Client: I have a 63-residue minibinder against a MEDS domain-containing protein from Steroidobacteraceae. How does it sit?

Target sequence: MSNSAHIVHFFRSDEEYVRAAGYFLREGLEAHETCVAVATAEHHRQLDRYLRESGLDPDLLSAEYRYVPLQAEQMLPTFFDAQAGIDQDRFHRQFNQLVIQAASRGQPVRLFGEMVSLLAEQGRPALAIQLEELWNELSRQHSFSLFCAYKVSPFTENPRYRKLLHSIHSHVVCEGA

Starting design: MTKREKALRALQRAALQFKIALMFYRAFQRSGDTDPDYERILLDMLREAAENYEDAARALKKA

A model of the two together, with the target as the first chain:
């Protein structure tokens, strides 16, 4: 997968989530890329299990700074304010530094994230779109591959939002079954 | 994985989380942002990583 790709995936179950996100991360780790995963605590447990069953040790990879797991629930409040919405300066300041650090090994970087799904699930789909655009801006500056996951919902089934999501992503993965 | 290996891995995870939290906090300090609620969020991230490190270190001593 190229460093400029921006994938969106819509999942109906944790099994679908882990299969798609796990493969994305495994592919990068096996290719010696640095992989950043911004996922919920529960999904991290499931991704860790997937990676271990695939012969990778996520804790060892983290110690080598090849795998950077971050909790989506902890990250989101660092740039999202309930009253003001997304603080673009805080987003750029924080994630520019994160990606620079991830790239410090001199290997390609890929990033998996589901904070957009958390915003959509909170009834804030317009903010989820705004965050997608911020991710795109960041990926253009730093040339990393990006994979965003959404839990299927009325938002992801809405034709208007579906069209917007397709327009801002280079690849769309829809797992109906 | 042994209890000692689990404690070492937890120590390494906490160290990584601390590094990231510190990176965010330093960026905040260099900015013109003075929001105390934002600073509290970043310091809470640092505190959680430090507490996890202490817990893992304690578990390592017992292993």

Consultant: The structures and binding effects I describe are all computed, and none is measured. The binder has two helices joined by a loop. The first runs from the target's Asp57 and Asp59, past Tyr65, Leu70 and Leu98, to Arg93. The loop faces the target's Arg90 and Arg93, and the second helix returns along its Thr78 and Gln74.

Client: Taking that as the working design, how would F24L change engagement with the target?

Consultant: It weakens predicted engagement greatly, so Phe24 stays. Either side chain, on the first helix, rests against the target's Met75 and Gln94, although the binder's Met45 loses touch with target Gln74 in the variant. I infer that leucine fills this space less fully than a broad aromatic ring.

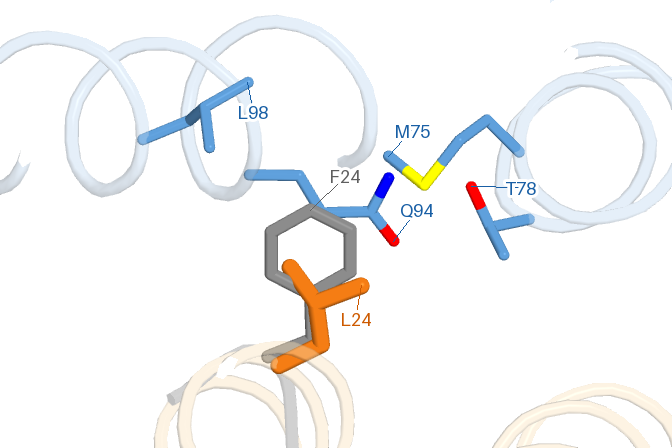
F24L near target Met75, Thr78, Gln94 and Leu98, with the old side chain gray, the new one orange and target residues blue. Only one of the repeated predictions is pictured each time, with dashes for its possible hydrogen bonds; the text goes by what most predictions agree on, which may be fewer bonds.

Client: What does A10K do to affinity?

Consultant: Nothing meaningful in the prediction, so Ala10 remains. Neither residue at this first-helix position makes lasting contact with the target. Elsewhere, the binder's Arg13 gains a salt bridge to target Asp48 and its Gln17 a hydrogen bond to the backbone of target Pro69, without evident benefit.

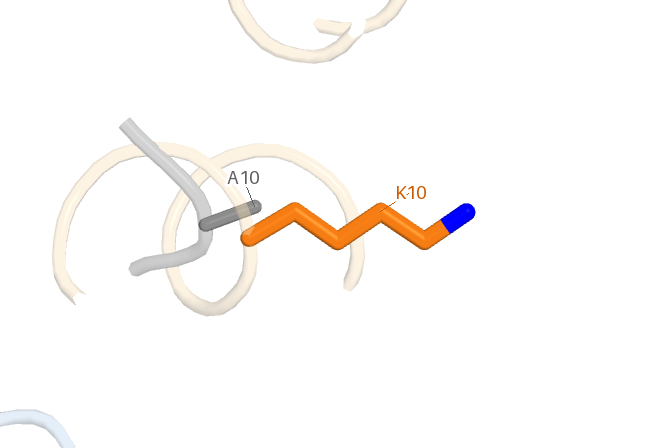
A10K, with no target residue near enough to draw.

Client: In which direction does D35M push binding?

Consultant: Steeply downward in the model, and we keep Asp35. This loop residue forms a salt bridge with the target's Arg90, which uncharged methionine cannot do. The variant has no reliable placement on the target, suggesting that the charge pair helps anchor the loop.

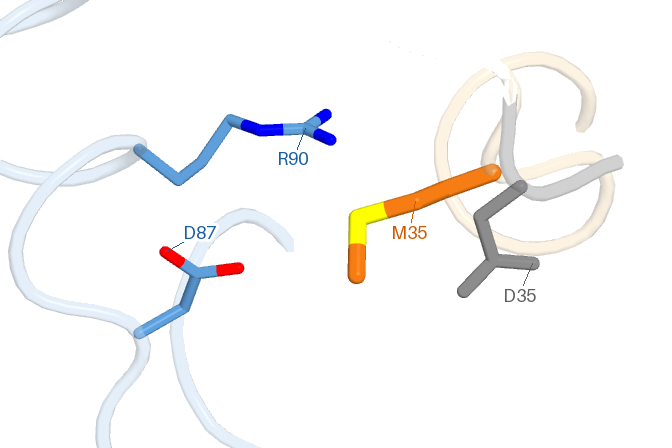
D35M beside target Asp87 and Arg90.

Client: Would a variant with F28Y and Y38H bind less well than the working design?

Consultant: No, it is predicted to bind better, and it becomes the working design. On the second helix, His38 lies against the target's Thr78 and Arg90 as tyrosine does, but hydrogen-bonds to Arg93 instead of Gln94. Position 28, on the first helix, only grazes target Arg93 with either ring. The binder's Met23 also gains contact with target Gln101, and its Asp33 nestles against Arg93. The smaller histidine may suit this polar corner, but neither replacement can take the credit alone.

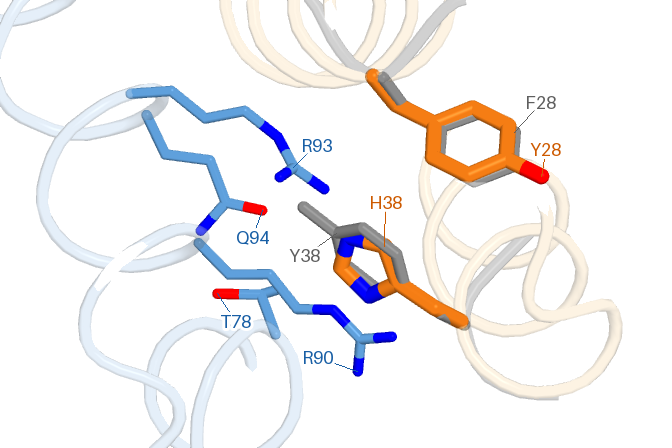
Y38H and F28Y with target Thr78, Arg90, Arg93 and Gln94.

Client: Do Q12K and R30Q together leave binding unchanged?

Consultant: Yes, essentially unchanged by prediction, so neither is adopted. On the first helix, Gln12 touches the target's Ala63, whereas lysine leans on Asp59 without forming a salt bridge. Arg30 merely brushes target Gln97, and glutamine gives that up. Both positions look peripheral.

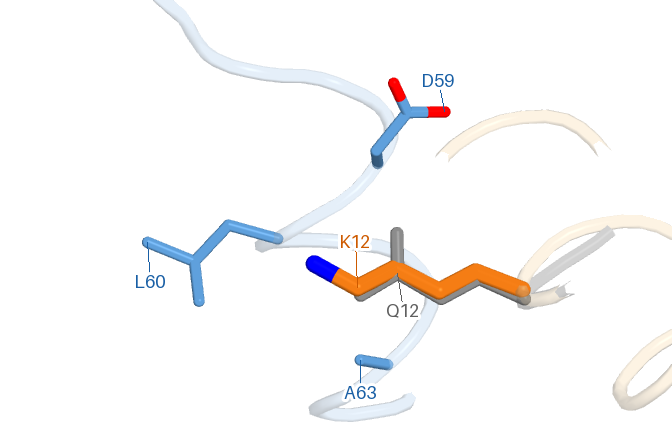
Q12K near target Asp59, Leu60 and Ala63.

Client: Can you tell me whether L42Y makes this a weaker binder?

Consultant: Yes, a far weaker one in the model, so Leu42 stays. It sits on the second helix against the target's Thr78. Tyrosine preserves that contact and adds hydrogen bonds to the Thr78 backbone and target Gln94, while the binder's His38 gains one to target Arg90. However, the loop's salt bridges from Asp33 to target Arg93 and from Asp35 to Arg90 disappear. The larger ring probably disturbs the loop's seating, at a cost the new bonds cannot repay.

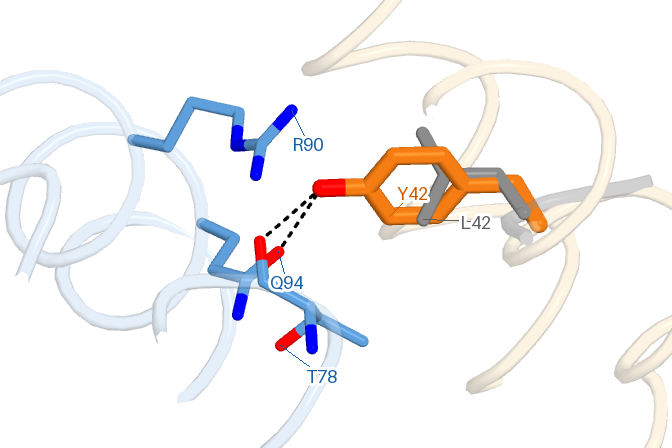
L42Y among target Thr78, Arg90 and Gln94.

Client: How would D33M change engagement?

Consultant: Predicted engagement falls sharply, and Asp33 is retained. From the loop, its carboxylate pairs with the target's Arg90 and Arg93. With methionine, the binding arrangement becomes uncertain. As at position 35, negative charge seems to be what this arginine-rich patch needs.

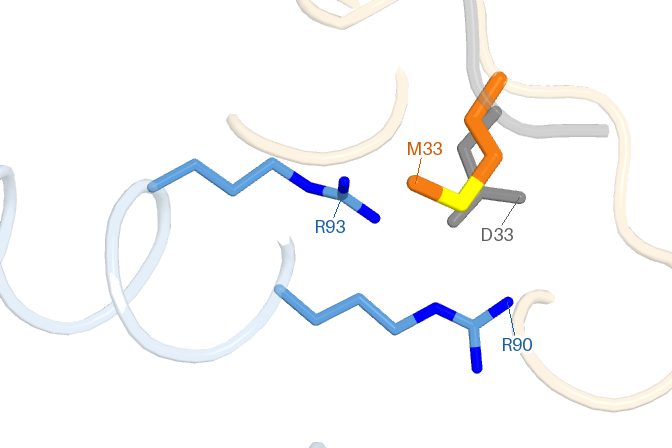
D33M, overlaid on the earlier design's pose, beside target Arg90 and Arg93.

Client: What does A49N do to affinity?

Consultant: It raises the computed affinity and joins the working design. Ala49, on the second helix, has no regular partner, while asparagine reaches the target's Gln74 with a hydrogen bond. Amides pair well because each can donate and accept. Farther away, the binder's Arg13 gains a salt bridge to target Asp48 and contact with Ser62, and its Arg9 meets target Leu60. Some packing by the binder's Lys19 and Asp33 is lost, so the benefit may include a wider adjustment of the fit.

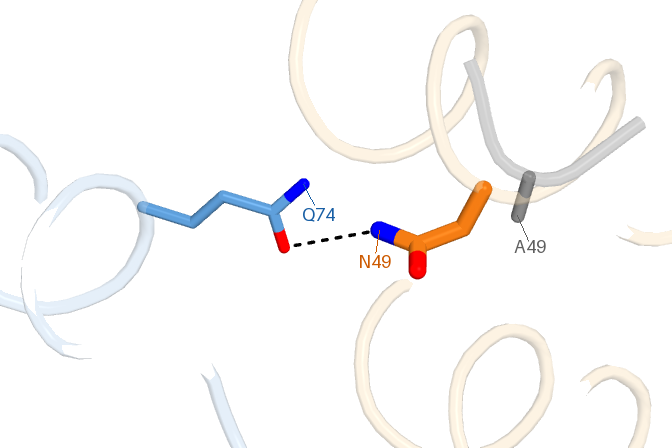
A49N next to target Gln74.

Client: In which direction do I20W and R30I push binding?

Consultant: Far downward, by prediction, and both are dropped. Ile20, midway along the first helix, fits against the target's Leu70 and Leu98. Tryptophan additionally reaches Val68 and Gln101, but the binder's Leu16 loses target Val68, and its Met23 loses target Gln97 and Leu98. Ile30 makes no sustained contact. I suspect the bulky ring displaces its neighbours, though the paired replacement leaves that unproven.

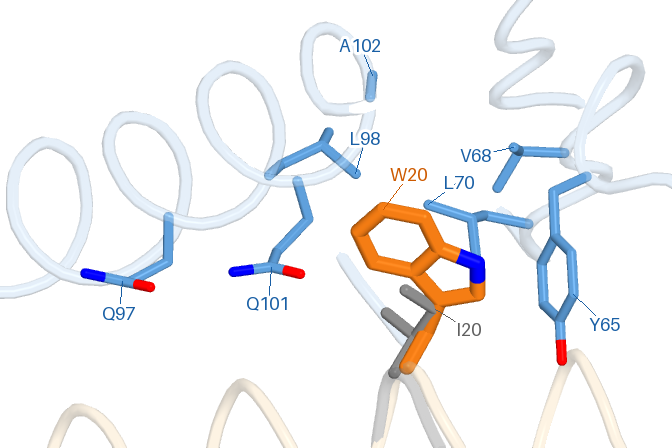
I20W amid target residues including Val68, Leu70, Leu98 and Gln101.

Client: Would a variant with A27E and N49S bind less well than the working design?

Consultant: Yes, much less well in the model, so we take neither. Ala27, on the first helix, touches the target's Arg93. Glutamate extends to Gln97 too, but forms no salt bridge with the arginine. Ser49 loses the hydrogen bond to target Gln74, perhaps because it is too short. The binder's Arg9 also comes near the like-charged target Arg52, and its Arg13 loses some packing. Either replacement could be responsible.

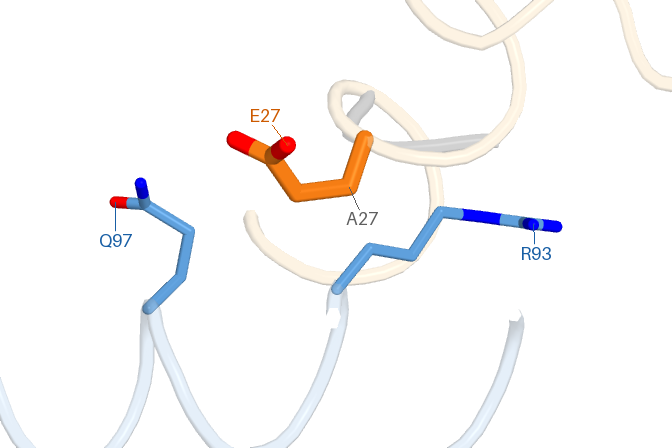
A27E beside target Arg93 and Gln97.

Client: Do K19G and A27L leave binding unchanged?

Consultant: No, predicted binding goes up, and both enter the working design. On the first helix, Lys19 only skims the target's Gln101, so glycine sacrifices little contact. Leu27 keeps alanine's contact with target Arg93 and adds Gln97. Leucine plausibly covers the hydrocarbon stretches of those long polar side chains, although its effect cannot be separated from the glycine's.

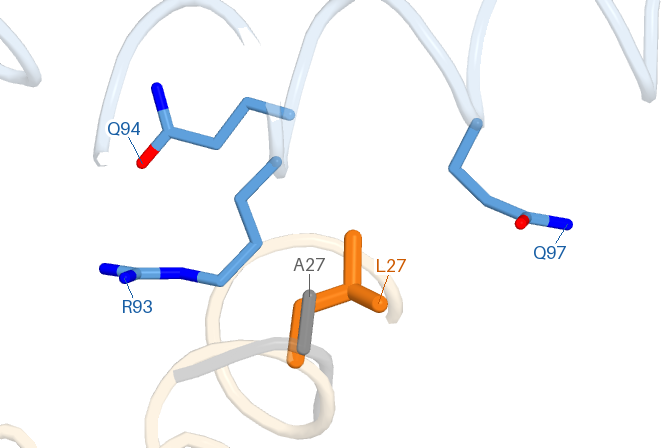
A27L with target Arg93, Gln94 and Gln97.

Client: I wonder whether L16S with L27V makes a weaker binder.

Consultant: Yes, weaker as modelled, so both leucines stay. Leu16, on the first helix, lies against the target's Tyr65 and Val68, while small, polar serine scarcely reaches Ser62 and Tyr65. Val27 still meets target Arg93 and Gln97 and adds Gln94, but the binder's His38 loses its hydrogen bond to Arg93. Lost hydrophobic cover at position 16 is a plausible contributor.

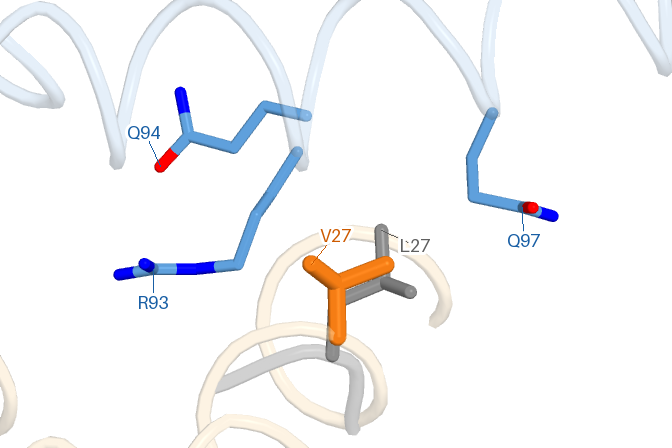
L27V near target Arg93, Gln94 and Gln97.

Client: How would L42A and E48D change engagement?

Consultant: They weaken it severely in the prediction, and neither is kept. On the second helix, Leu42 covers the target's Thr78 and Glu48 hydrogen-bonds to its Gln74. The variant has no dependable pose from which to read new contacts. Both side chains are shorter and may fall short of their partners, even though aspartate preserves the charge.

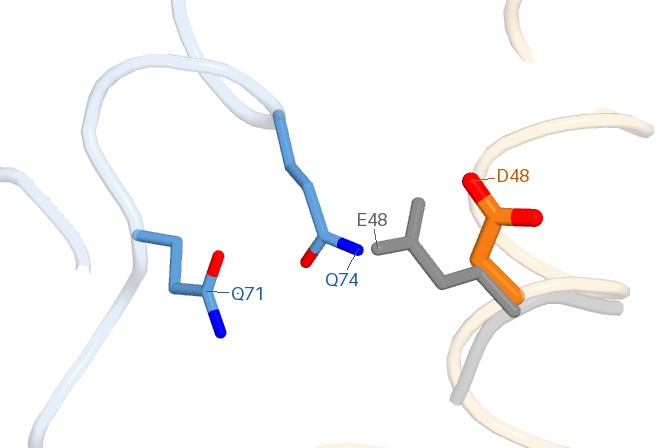
E48D near target Gln71 and Gln74.

Client: What do R13Q and I20K do to affinity?

Consultant: They lower the expected affinity greatly, so the working design stands. Arg13, on the first helix, forms salt bridges with the target's Asp48 and Asp59, and glutamine lacks the charge for them. Lysine puts a charge where Ile20 meets the target's Leu70 and Leu98. Either change could hurt, and the model cannot place this variant with confidence.

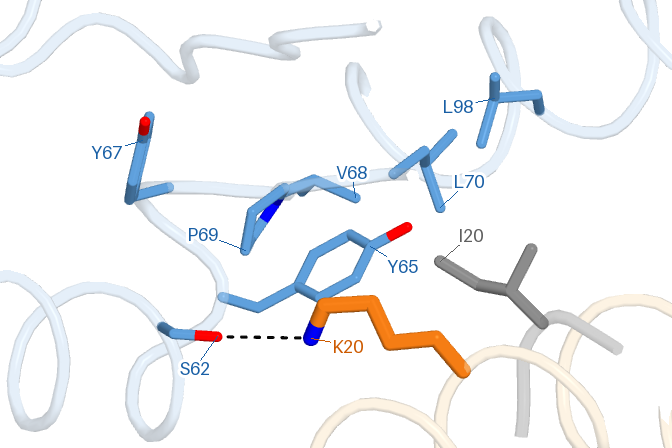
I20K among target residues including Tyr65, Val68, Leu70 and Leu98.

Client: In which direction does R30Q alone push binding?

Consultant: Nowhere; predicted binding stays about level, and Arg30 remains. In this design, neither arginine nor glutamine holds a target contact from that spot late in the first helix, which fits the indifference.

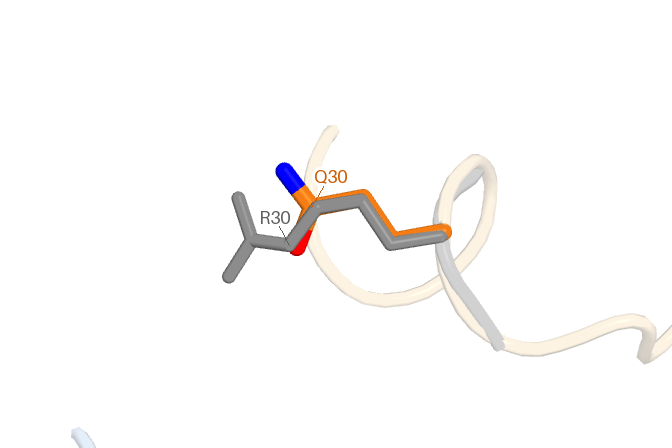
R30Q, with no target residue within drawing range.

Client: Would a variant with F24L and L27M bind less well than the working design?

Consultant: Yes, the model has it binding less well, and both are set aside. Leu24 keeps phenylalanine's target partners, Met75 and Gln94, and Met27 keeps leucine's, Arg93 and Gln97. Yet the binder's His38 loses its hydrogen bond to target Arg93, and its Met45 leaves target Thr78. Since F24L is unfavorable alone, the missing ring is the likelier cause, and methionine's own effect is unclear.

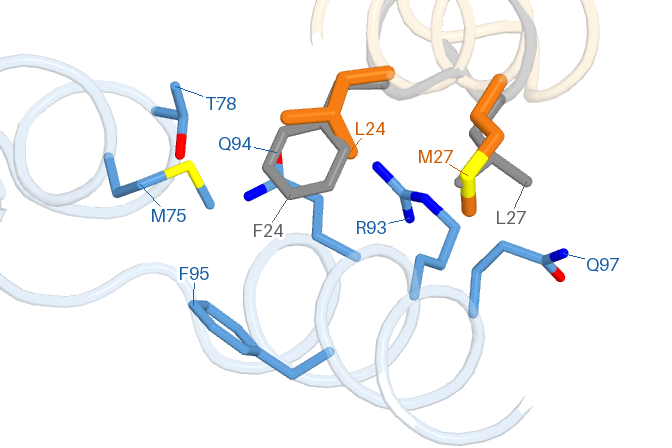
F24L and L27M with target residues including Met75, Arg93, Gln94 and Gln97.

Client: Do L16Y and M45Q leave binding unchanged?

Consultant: No, computed binding drops a long way, and neither carries forward. Tyr16 meets the target's Tyr65 and Val68, as leucine does. On the second helix, Met45 spans target Gln74 and Thr78, while glutamine gains a hydrogen bond to the Gln74 backbone but gives up Thr78. The binder's Arg13, Ile20 and Ile41 also lose contact with target Ser62, Leu98 and Thr78, respectively. Extra bulk at 16, polarity at 45, or both may loosen the packing.

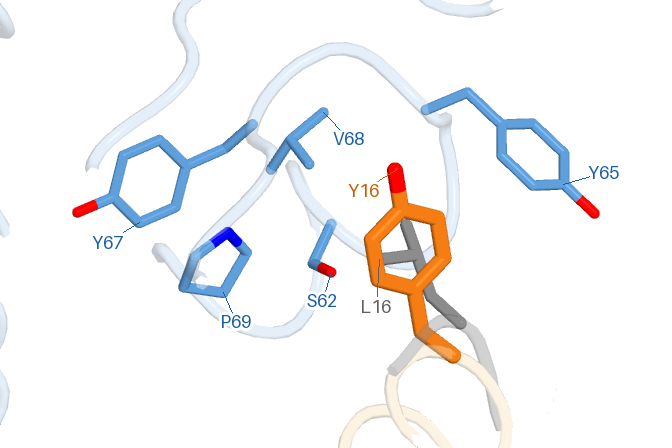
L16Y near target Ser62, Tyr65, Tyr67, Val68 and Pro69.

Client: Might R9E with E48N make this a weaker binder?

Consultant: Yes, a weaker one by prediction, so both are declined. Arg9, early in the first helix, forms a salt bridge with the target's Asp57, whereas glutamate brings a like charge close to it. Asn48 loses the hydrogen bond and packing that Glu48 has with target Gln74. Repulsion and shorter reach could each contribute.

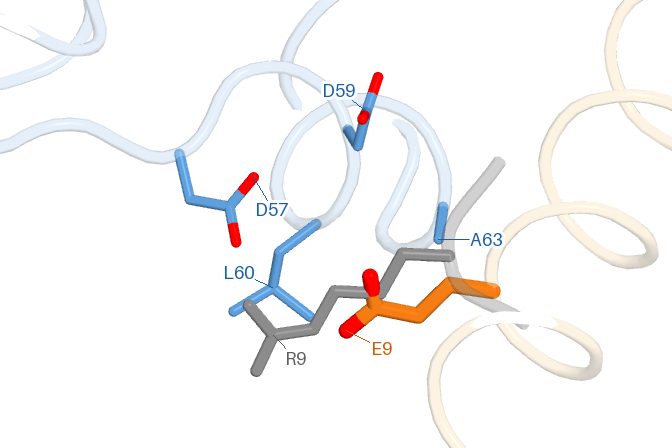
R9E beside target Asp57, Asp59, Leu60 and Ala63.

Client: Which design comes out best overall?

Consultant: The one carrying K19G, A27L, F28Y, Y38H and A49N. It is predicted to bind far better than the start, with a confidently modelled interface.

Final design: MTKREKALRALQRAALQFGIALMFYRLYQRSGDTDPDHERILLDMLRENAENYEDAARALKKA

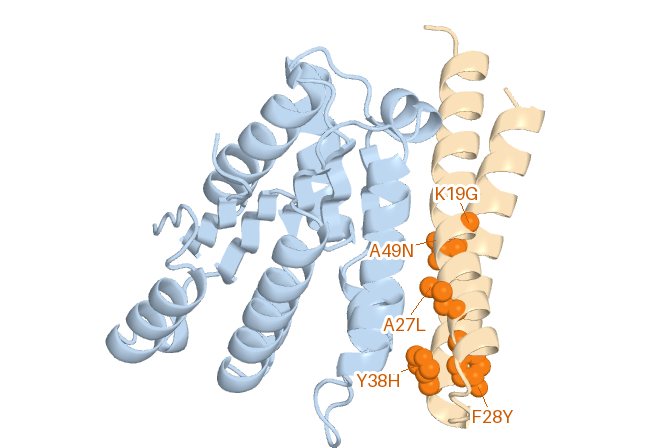
The final complex, with the target pale blue, the binder pale orange and side chains that differ from the start as orange spheres.

Client: What does this target want from a binder?

Consultant: The predictions favor matched charges on either side of a closely fitted hydrophobic middle. The binder's Arg9 and Arg13 complement the target's acidic Asp48, Asp57 and Asp59, while its Asp33 and Asp35 pair with target Arg90 and Arg93. Between them, the models prefer the aromatic Phe24 and medium-sized nonpolar side chains at Leu16, Ile20, Leu27, Leu42 and Met45. Target Gln74 suits hydrogen-bond partners with enough reach, the binder's Glu48 and Asn49, and His38 fits beside the arginines.

The evidence is firmest at binder positions 24, 33, 35, 42 and 49, where replacements stand alone. Positions 10 and 30 tolerate lysine and glutamine, respectively. The predictions argue against removing the loop's acids, shrinking Phe24 and enlarging Leu42. Less certainly, they discourage bulk or charge at 20, a negative charge at 9, and any new contact that comes at the expense of its neighbours' fit.